# Designing a minibinder for Trypanosoma cruzi SLX1

Target, the GIY-YIG domain of structure-specific endonuclease subunit SLX1 homolog 1: RFHCVYLLTSLDPQCAGEYYIGYTVDPIRRLRQHNGEIVSGAWRTKRRGRPWELLCCVSGFGEDRIALKFEWCWQHPTKSTRLKTQ

Starting binder, 66 residues: MRTIEGSLNVPDPRSDRDERITVPYEVDEDGRRVIIAGNGITIFVDRKATLDLLRAVYVLAVLARQ

Here is the predicted structure of the unmutated complex.
Amino acid sequence: RFHCVYLLTSLDPQCAGEYYIGYTVDPIRRLRQHNGEIVSGAWRTKRRGRPWELLCCVSGFGEDRIALKFEWCWQHPTKSTRLKTQ
Amino acid sequence: MRTIEGSLNVPDPRSDRDERITVPYEVDEDGRRVIIAGNGITIFVDRKATLDLLRAVYVLAVLARQ
């Protein structure tokens, strides 16, 4: 199955530099959710920063557990014991 | 025609020394960049993404795959 870890950046000038990292099997649909075009977005991206755009997408992990590990490490670059050289 | 090549200089994440490697990438007609990081990993970045972001994501993807 397709497993994608993505980074969103805010297009709202008042939220410059704000970002969101997430995991999905369908990044185009997920982006629409974050922007309120369809239901099931996330509170962090709804409360401010809309509209969001997809800045980076990483795929090809082969398994969801590997993709979720990457997502966690990307969200916590200084706390991962396996990636502390980052 | 379809793509323009570029390159990215990064610290080799698998090296115990301060070795650096050059990773090629392709730029599509919209300015977006794609890196085949090996082990099946593909990194796609929008044209607004900085090289610093691309470097960080590449290194992290290689380490996470191990």
């Amino acid at each position: 199955r397709f497993h994608c870890v993505y980074l969103l950046t805010s297009l709202d000038p008042q939220c410059a530099g704000e970002y969101y990292i997430g995991y999905t099997v369908d990044p185009i649909r997920r982006l629409r959710q974050h922007n309120g075009e369809i239901v099931s977005g996330a509170w962090r991206t709804k409360r401010r920063g809309r509209p969001w755009e997809l800045l980076c997408c990483v795929s090809g992990f082969g398994e969801d557990r590997i993709a979720l590990k990457f997502e966690w490490c990307w969200q916590h670059p200084t706390k991962s014991t396996r990636l502390k050289t980052q | 025609m379809r793509t323009i090549e570029g390159s990215l200089n990064v610290p080799d994440p698998r090296s115990d020394r301060d070795e650096r490697i050059t990773v090629p990438y392709e730029v599509d007609e919209d300015g977006r960049r794609v890196i085949i990081a090996g082990n099946g990993i593909t990194i796609f970045v929008d044209r607004k993404a900085t090289l610093d972001l691309l470097r960080a994501v590449y290194v992290l993807a290689v380490l996470a795959r191990q």

The binder's fourth strand pairs with a target strand through backbone hydrogen bonds to L55, C57 and S59. A loop then leads into the binder's helix, which lies against target F70, C73, W74 and L83.

All structures and binding effects here are inferred by computation, not observed. Each step is made on, and compared with, the best design so far, called the reference.

## T50S + L53Y

What do a smaller loop residue and an aromatic helix residue bring? The pair is predicted to be harmful. Binder L53 rests on target L55, whereas tyrosine reaches L7, C56 and W74, hydrogen-bonding to the last. Position 50 makes no lasting contact either way, and binder R65 switches its hydrogen bond from target F61 to G60. These contacts do not explain the setback.

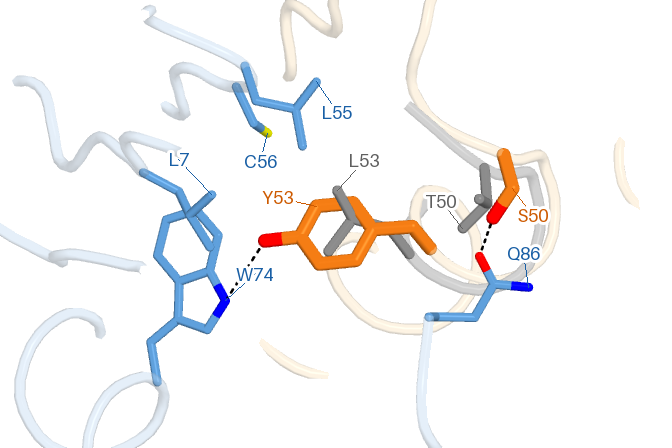
L53Y + T50S near target L7, L55, C56 and W74, with old side chains gray, new ones orange and target residues blue. Throughout, dashed lines are the polar contacts of just the one model drawn; the text goes by what most predictions agree on, which may be fewer bonds.

## A56P + L60I

How does the helix take proline and isoleucine? Together they are predicted to be very harmful. Binder A56 has no stable partner, but L60 nestles among target F70, C73, W74 and L83. The variant cannot be placed reliably. Proline may break the helix, or isoleucine may fit poorly.

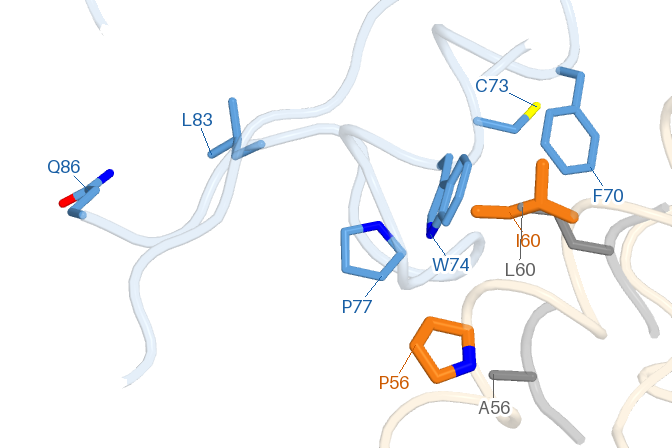
A56P + L60I near target F70, C73, W74 and L83.

## G40D + L53H

What about polar residues in the strand and helix? This combination is predicted to be harmful. Aspartate, like glycine, only grazes target S59 and G60. Histidine gives up most of leucine's contact with target L55, and binder R65 loses its bond to F61. Lost hydrophobic packing may contribute, though neither substitution is isolated.

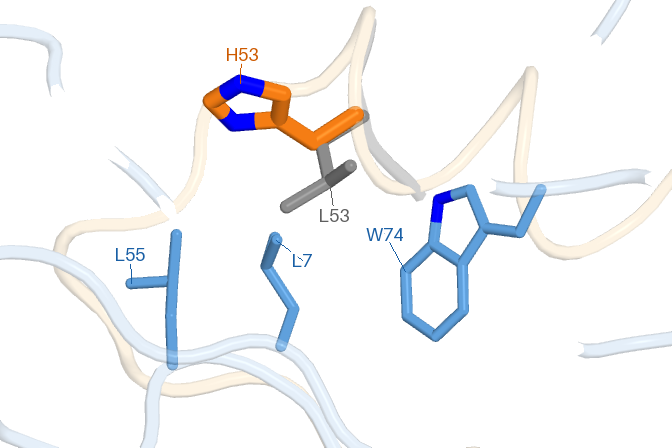
L53H near target L7, L55 and W74.

## V45P

What happens with proline at the end of the fourth strand? It is predicted to be helpful, and V45P enters the reference. Valine's contact with target C56 disappears, and the strand pairing slides by two residues: binder G40 now pairs with target S59, T42 with C57, and F44 with L55. Binder N39 also bonds to S59, while I41 and I43 leave target F61 and V58. Proline restricts the backbone and may favor this alignment without any lasting contact of its own.

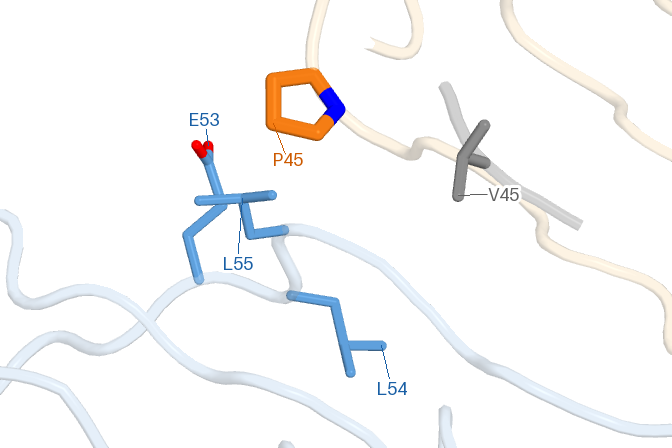
V45P near target E53, L54 and L55, with the old binder overlaid on the new pose.

## F44E

Can glutamate stand in for the strand's phenylalanine? The substitution is predicted to be very harmful. Binder F44 lies across target L54 through C57, and the variant has no dependable placement. A charged group probably cannot replace the ring's nonpolar packing.

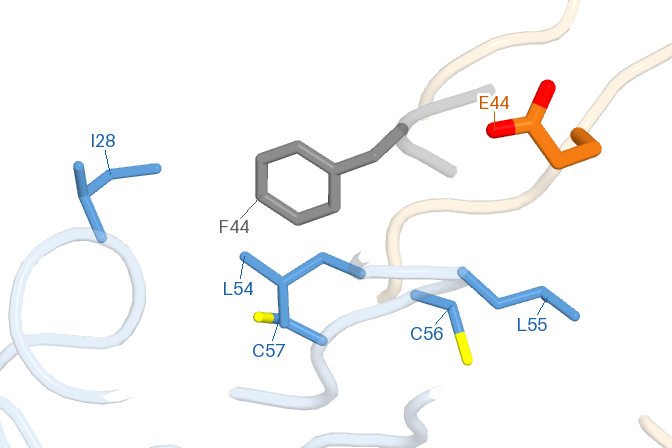
F44E overlaid on the earlier pose, near target I28 and L54 through C57.

## T50S + L53Y with P45

How does this loop and helix pair fare alongside P45? Here it is predicted to be very harmful. Binder L53 now sits against target C56, while T50 still lacks a steady partner. No convincing complex emerges, and this step alone cannot separate the two effects.

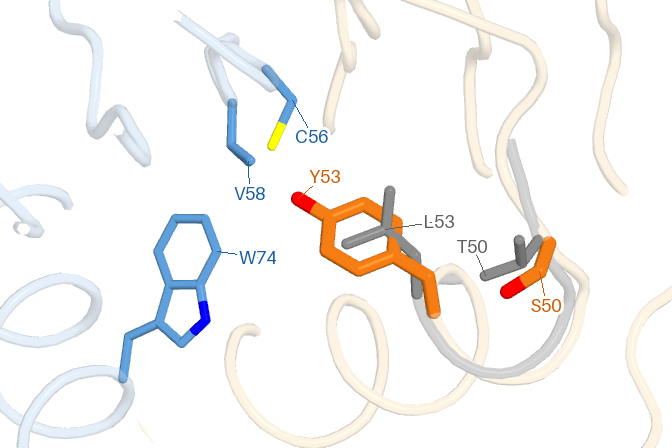
L53Y + T50S near target C56, V58 and W74.

## T50S

What does the loop serine do alone? It is predicted to be harmful. Neither threonine nor serine holds on to the target, so contacts offer no explanation. Threonine's extra methyl group may help shape the loop.

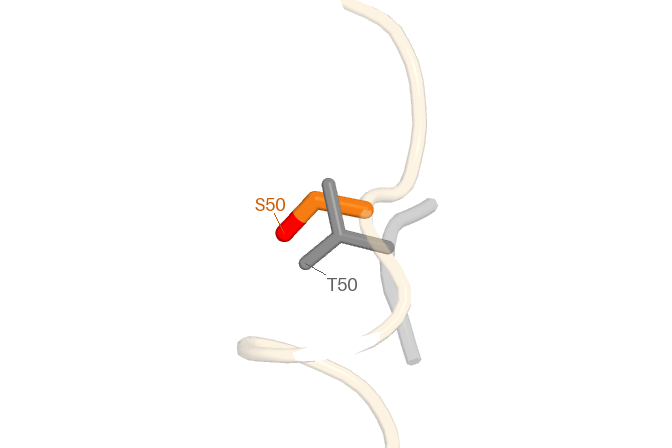
T50S, with no target residue close enough to draw.

## L53Y

And the helix tyrosine alone? It is predicted to be very harmful. Leucine meets target C56, whereas with tyrosine the binder's position becomes uncertain. The larger, more polar side chain may fit badly here, which could account for much of the pair's result with P45.

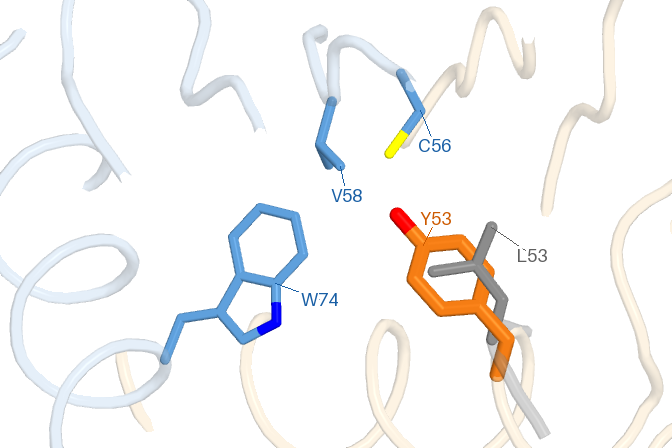
L53Y near target C56, V58 and W74.

## A49I

What follows from a bulkier hydrophobic residue in the loop? A49I is predicted to be harmful. Alanine has no lasting contact, and isoleucine merely brushes target L55. Binder T42 returns from target C57 to S59, which N39 and G40 release, while I41 meets F61 and I43 meets C56. Why this trade is unfavorable is unclear.

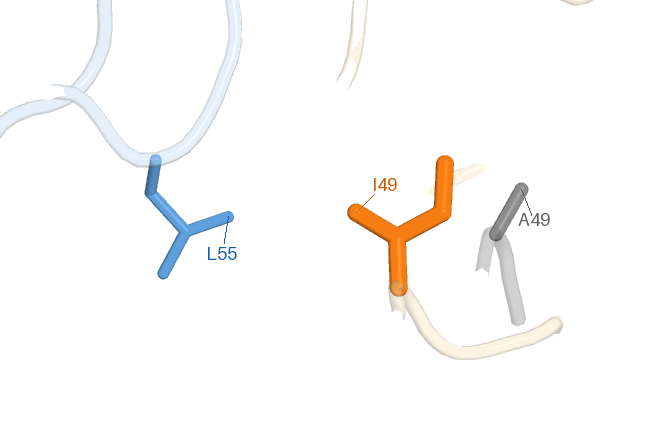
A49I beside target L55.

## I43Q

How does glutamine fare within the fourth strand? It is predicted to be very harmful. Binder I43 only skims target L55 and C56, yet the variant finds no reliable arrangement. Isoleucine favors strands and may support the binder's own fold.

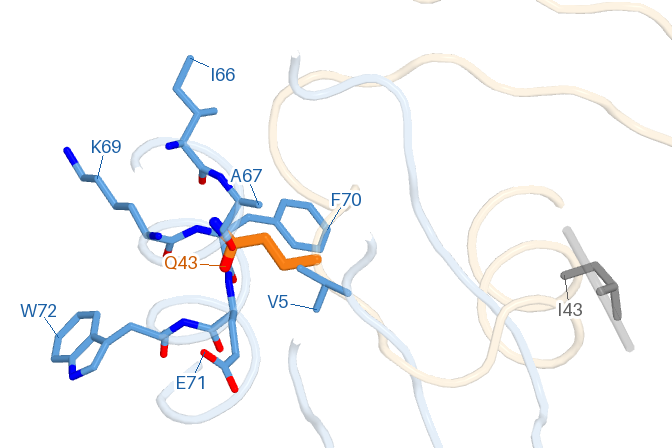
I43Q overlaid on the earlier pose, with target I66, K69, F70 and W72 among those drawn.

## P11G + I43L

What about glycine in the first strand with leucine in the fourth? The two are predicted to be very harmful. Binder P11 lightly touches target T85, as I43 does L55 and C56, and the variant cannot be positioned with confidence. Added flexibility or altered branching might disturb the fold.

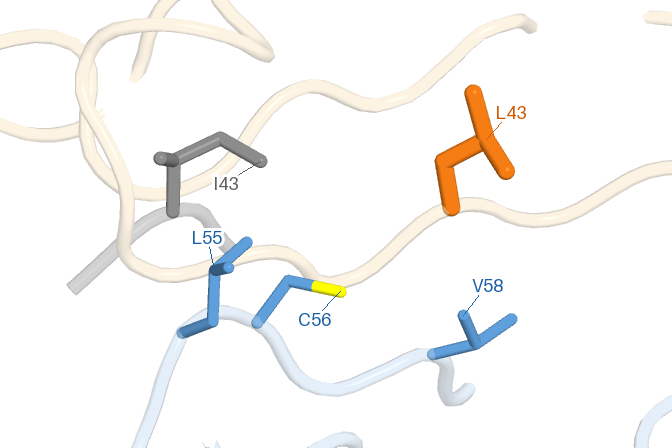
I43L overlaid on the earlier pose, near target L55, C56 and V58.

## P11F

Does an aromatic ring suit the first strand? P11F is predicted to be very harmful. Proline's contact with target T85 is marginal, but no trustworthy complex forms with phenylalanine. A need for proline's backbone constraint would fit both variants at this position.

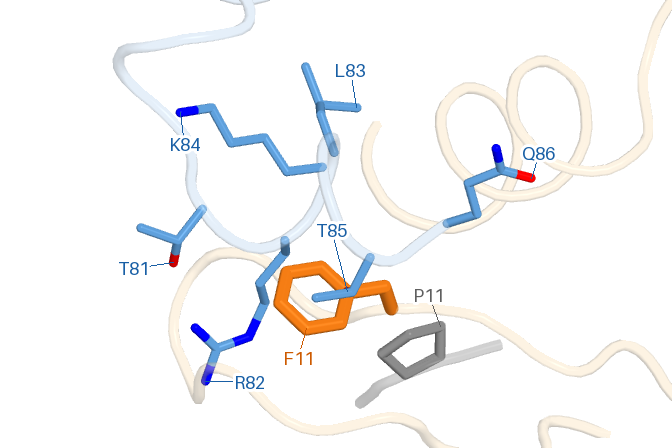
P11F overlaid on the earlier pose, near target T81 through Q86.

## D46T

What does threonine do at the start of the loop? It is predicted to be helpful, and D46T joins V45P in the reference. Aspartate has no steady partner, whereas threonine lies against target L54 and L55 and hydrogen-bonds to their backbone, its own backbone also pairing with L55. The strand regains its starting alignment, with binder T42 opposite target S59, F44 opposite C57 and I41 against F61, while N39 and G40 release S59. A neutral side chain that can donate a hydrogen bond probably suits this strand edge better than a carboxylate.

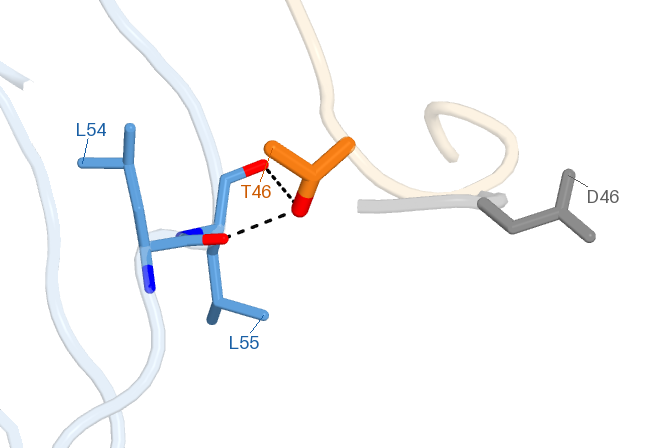
D46T near target L54 and L55, with the old binder overlaid on the new pose.

## G6K + K48P

What comes of lysine in the first strand and proline in the loop? The pair is predicted to be helpful, and both enter the reference. Neither position engages the target steadily, before or after. Proline may stiffen the loop, and replacing glycine may steady the strand, but neither can be credited alone.

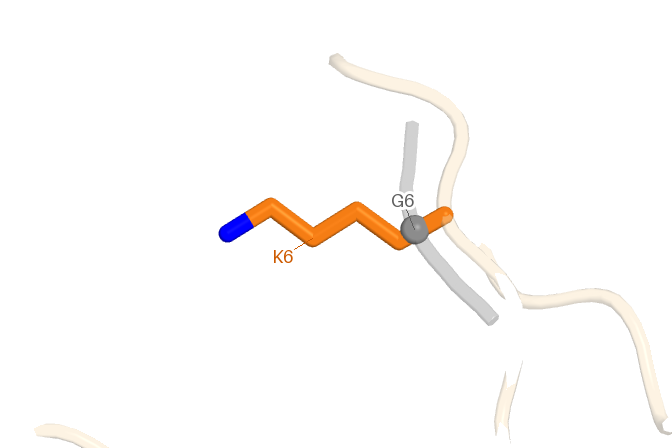
G6K, with no target residue close enough to draw.

## F44E + T50S

How do a strand glutamate and a loop serine combine? They are predicted to be very harmful. Binder E44 keeps the backbone bond to target C57 but loses the ring's packing against F2 and C57. Position 50 stays unengaged, and a new contact between binder V57 and target W74 apparently does not compensate.

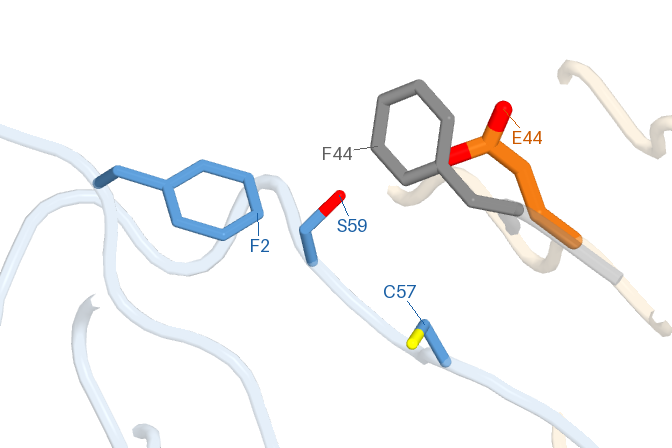
F44E near target F2, C57 and S59.

## F44E + A49I

What if that glutamate comes with a loop isoleucine? This pairing is predicted to be harmful. Again the backbone bond survives while packing on target F2 and C57 is lost. Position 49 has no lasting contact either way. Binder L60 gains target L83, which may or may not explain the milder setback.

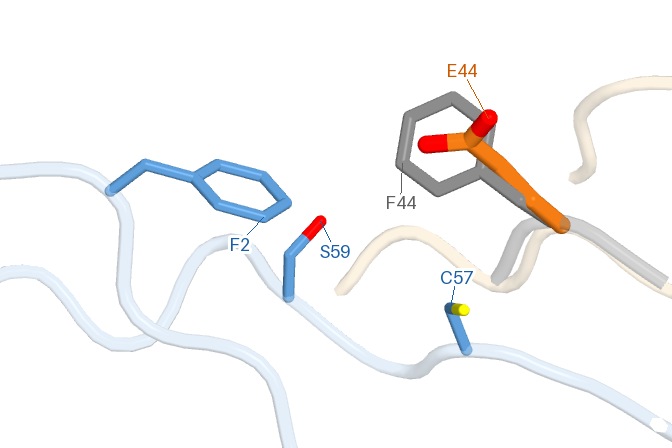
F44E beside target F2, C57 and S59.

## R47H

Can histidine replace the loop's arginine? R47H is predicted to be very harmful. Binder R47 forms a salt bridge with target E53 and leans on L55, while the variant has no dependable placement. Histidine is shorter and mostly uncharged, so it probably cannot fill the same role.

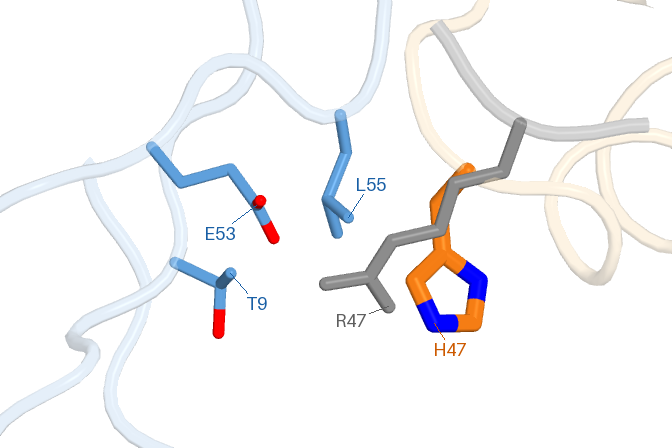
R47H near target T9, E53 and L55.

## What this target wants

The best design carries G6K + V45P + D46T + K48P and is predicted to be far better than the start, with a confidently modelled interface: MRTIEKSLNVPDPRSDRDERITVPYEVDEDGRRVIIAGNGITIFPTRPATLDLLRAVYVLAVLARQ

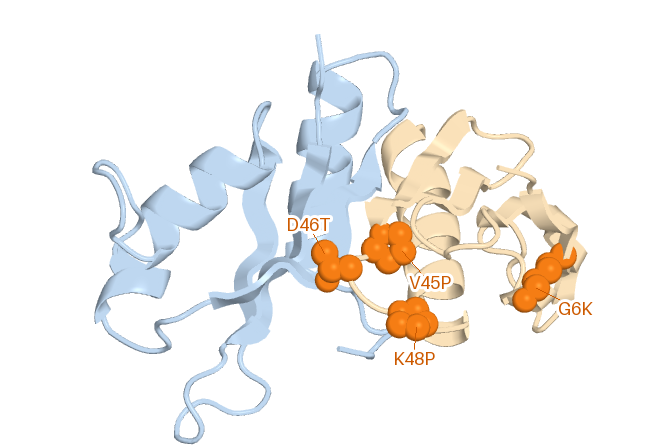
The final complex, with the target pale blue, the binder pale orange and side chains that differ from the start as orange spheres.

The predictions favor a binder strand whose T42 and F44 pair with target S59 and C57, with hydrophobic I41 on target F61 and the F44 ring on F2 and C57. In the loop, they favor neutral, hydrogen-bonding T46 against target L54 and L55, and long, positive R47 beside E53.

The modelled helix presents a nonpolar face: binder L53 meets target C56, V59 meets L83, and V57, L60, A61 and A64 surround F70. At its end, binder R65 and Q66 hydrogen-bond to target G60 and K69.

The predictions also favor residues with little direct contact: binder P11, I43, P45, A49 and T50, and K6 with P48 as a pair. They argue against negative charge at 44, histidine at 47, tyrosine at 53 and extra bulk at 49. Histidine at 53 and proline at 56 are suspect too, though each appears only alongside another substitution.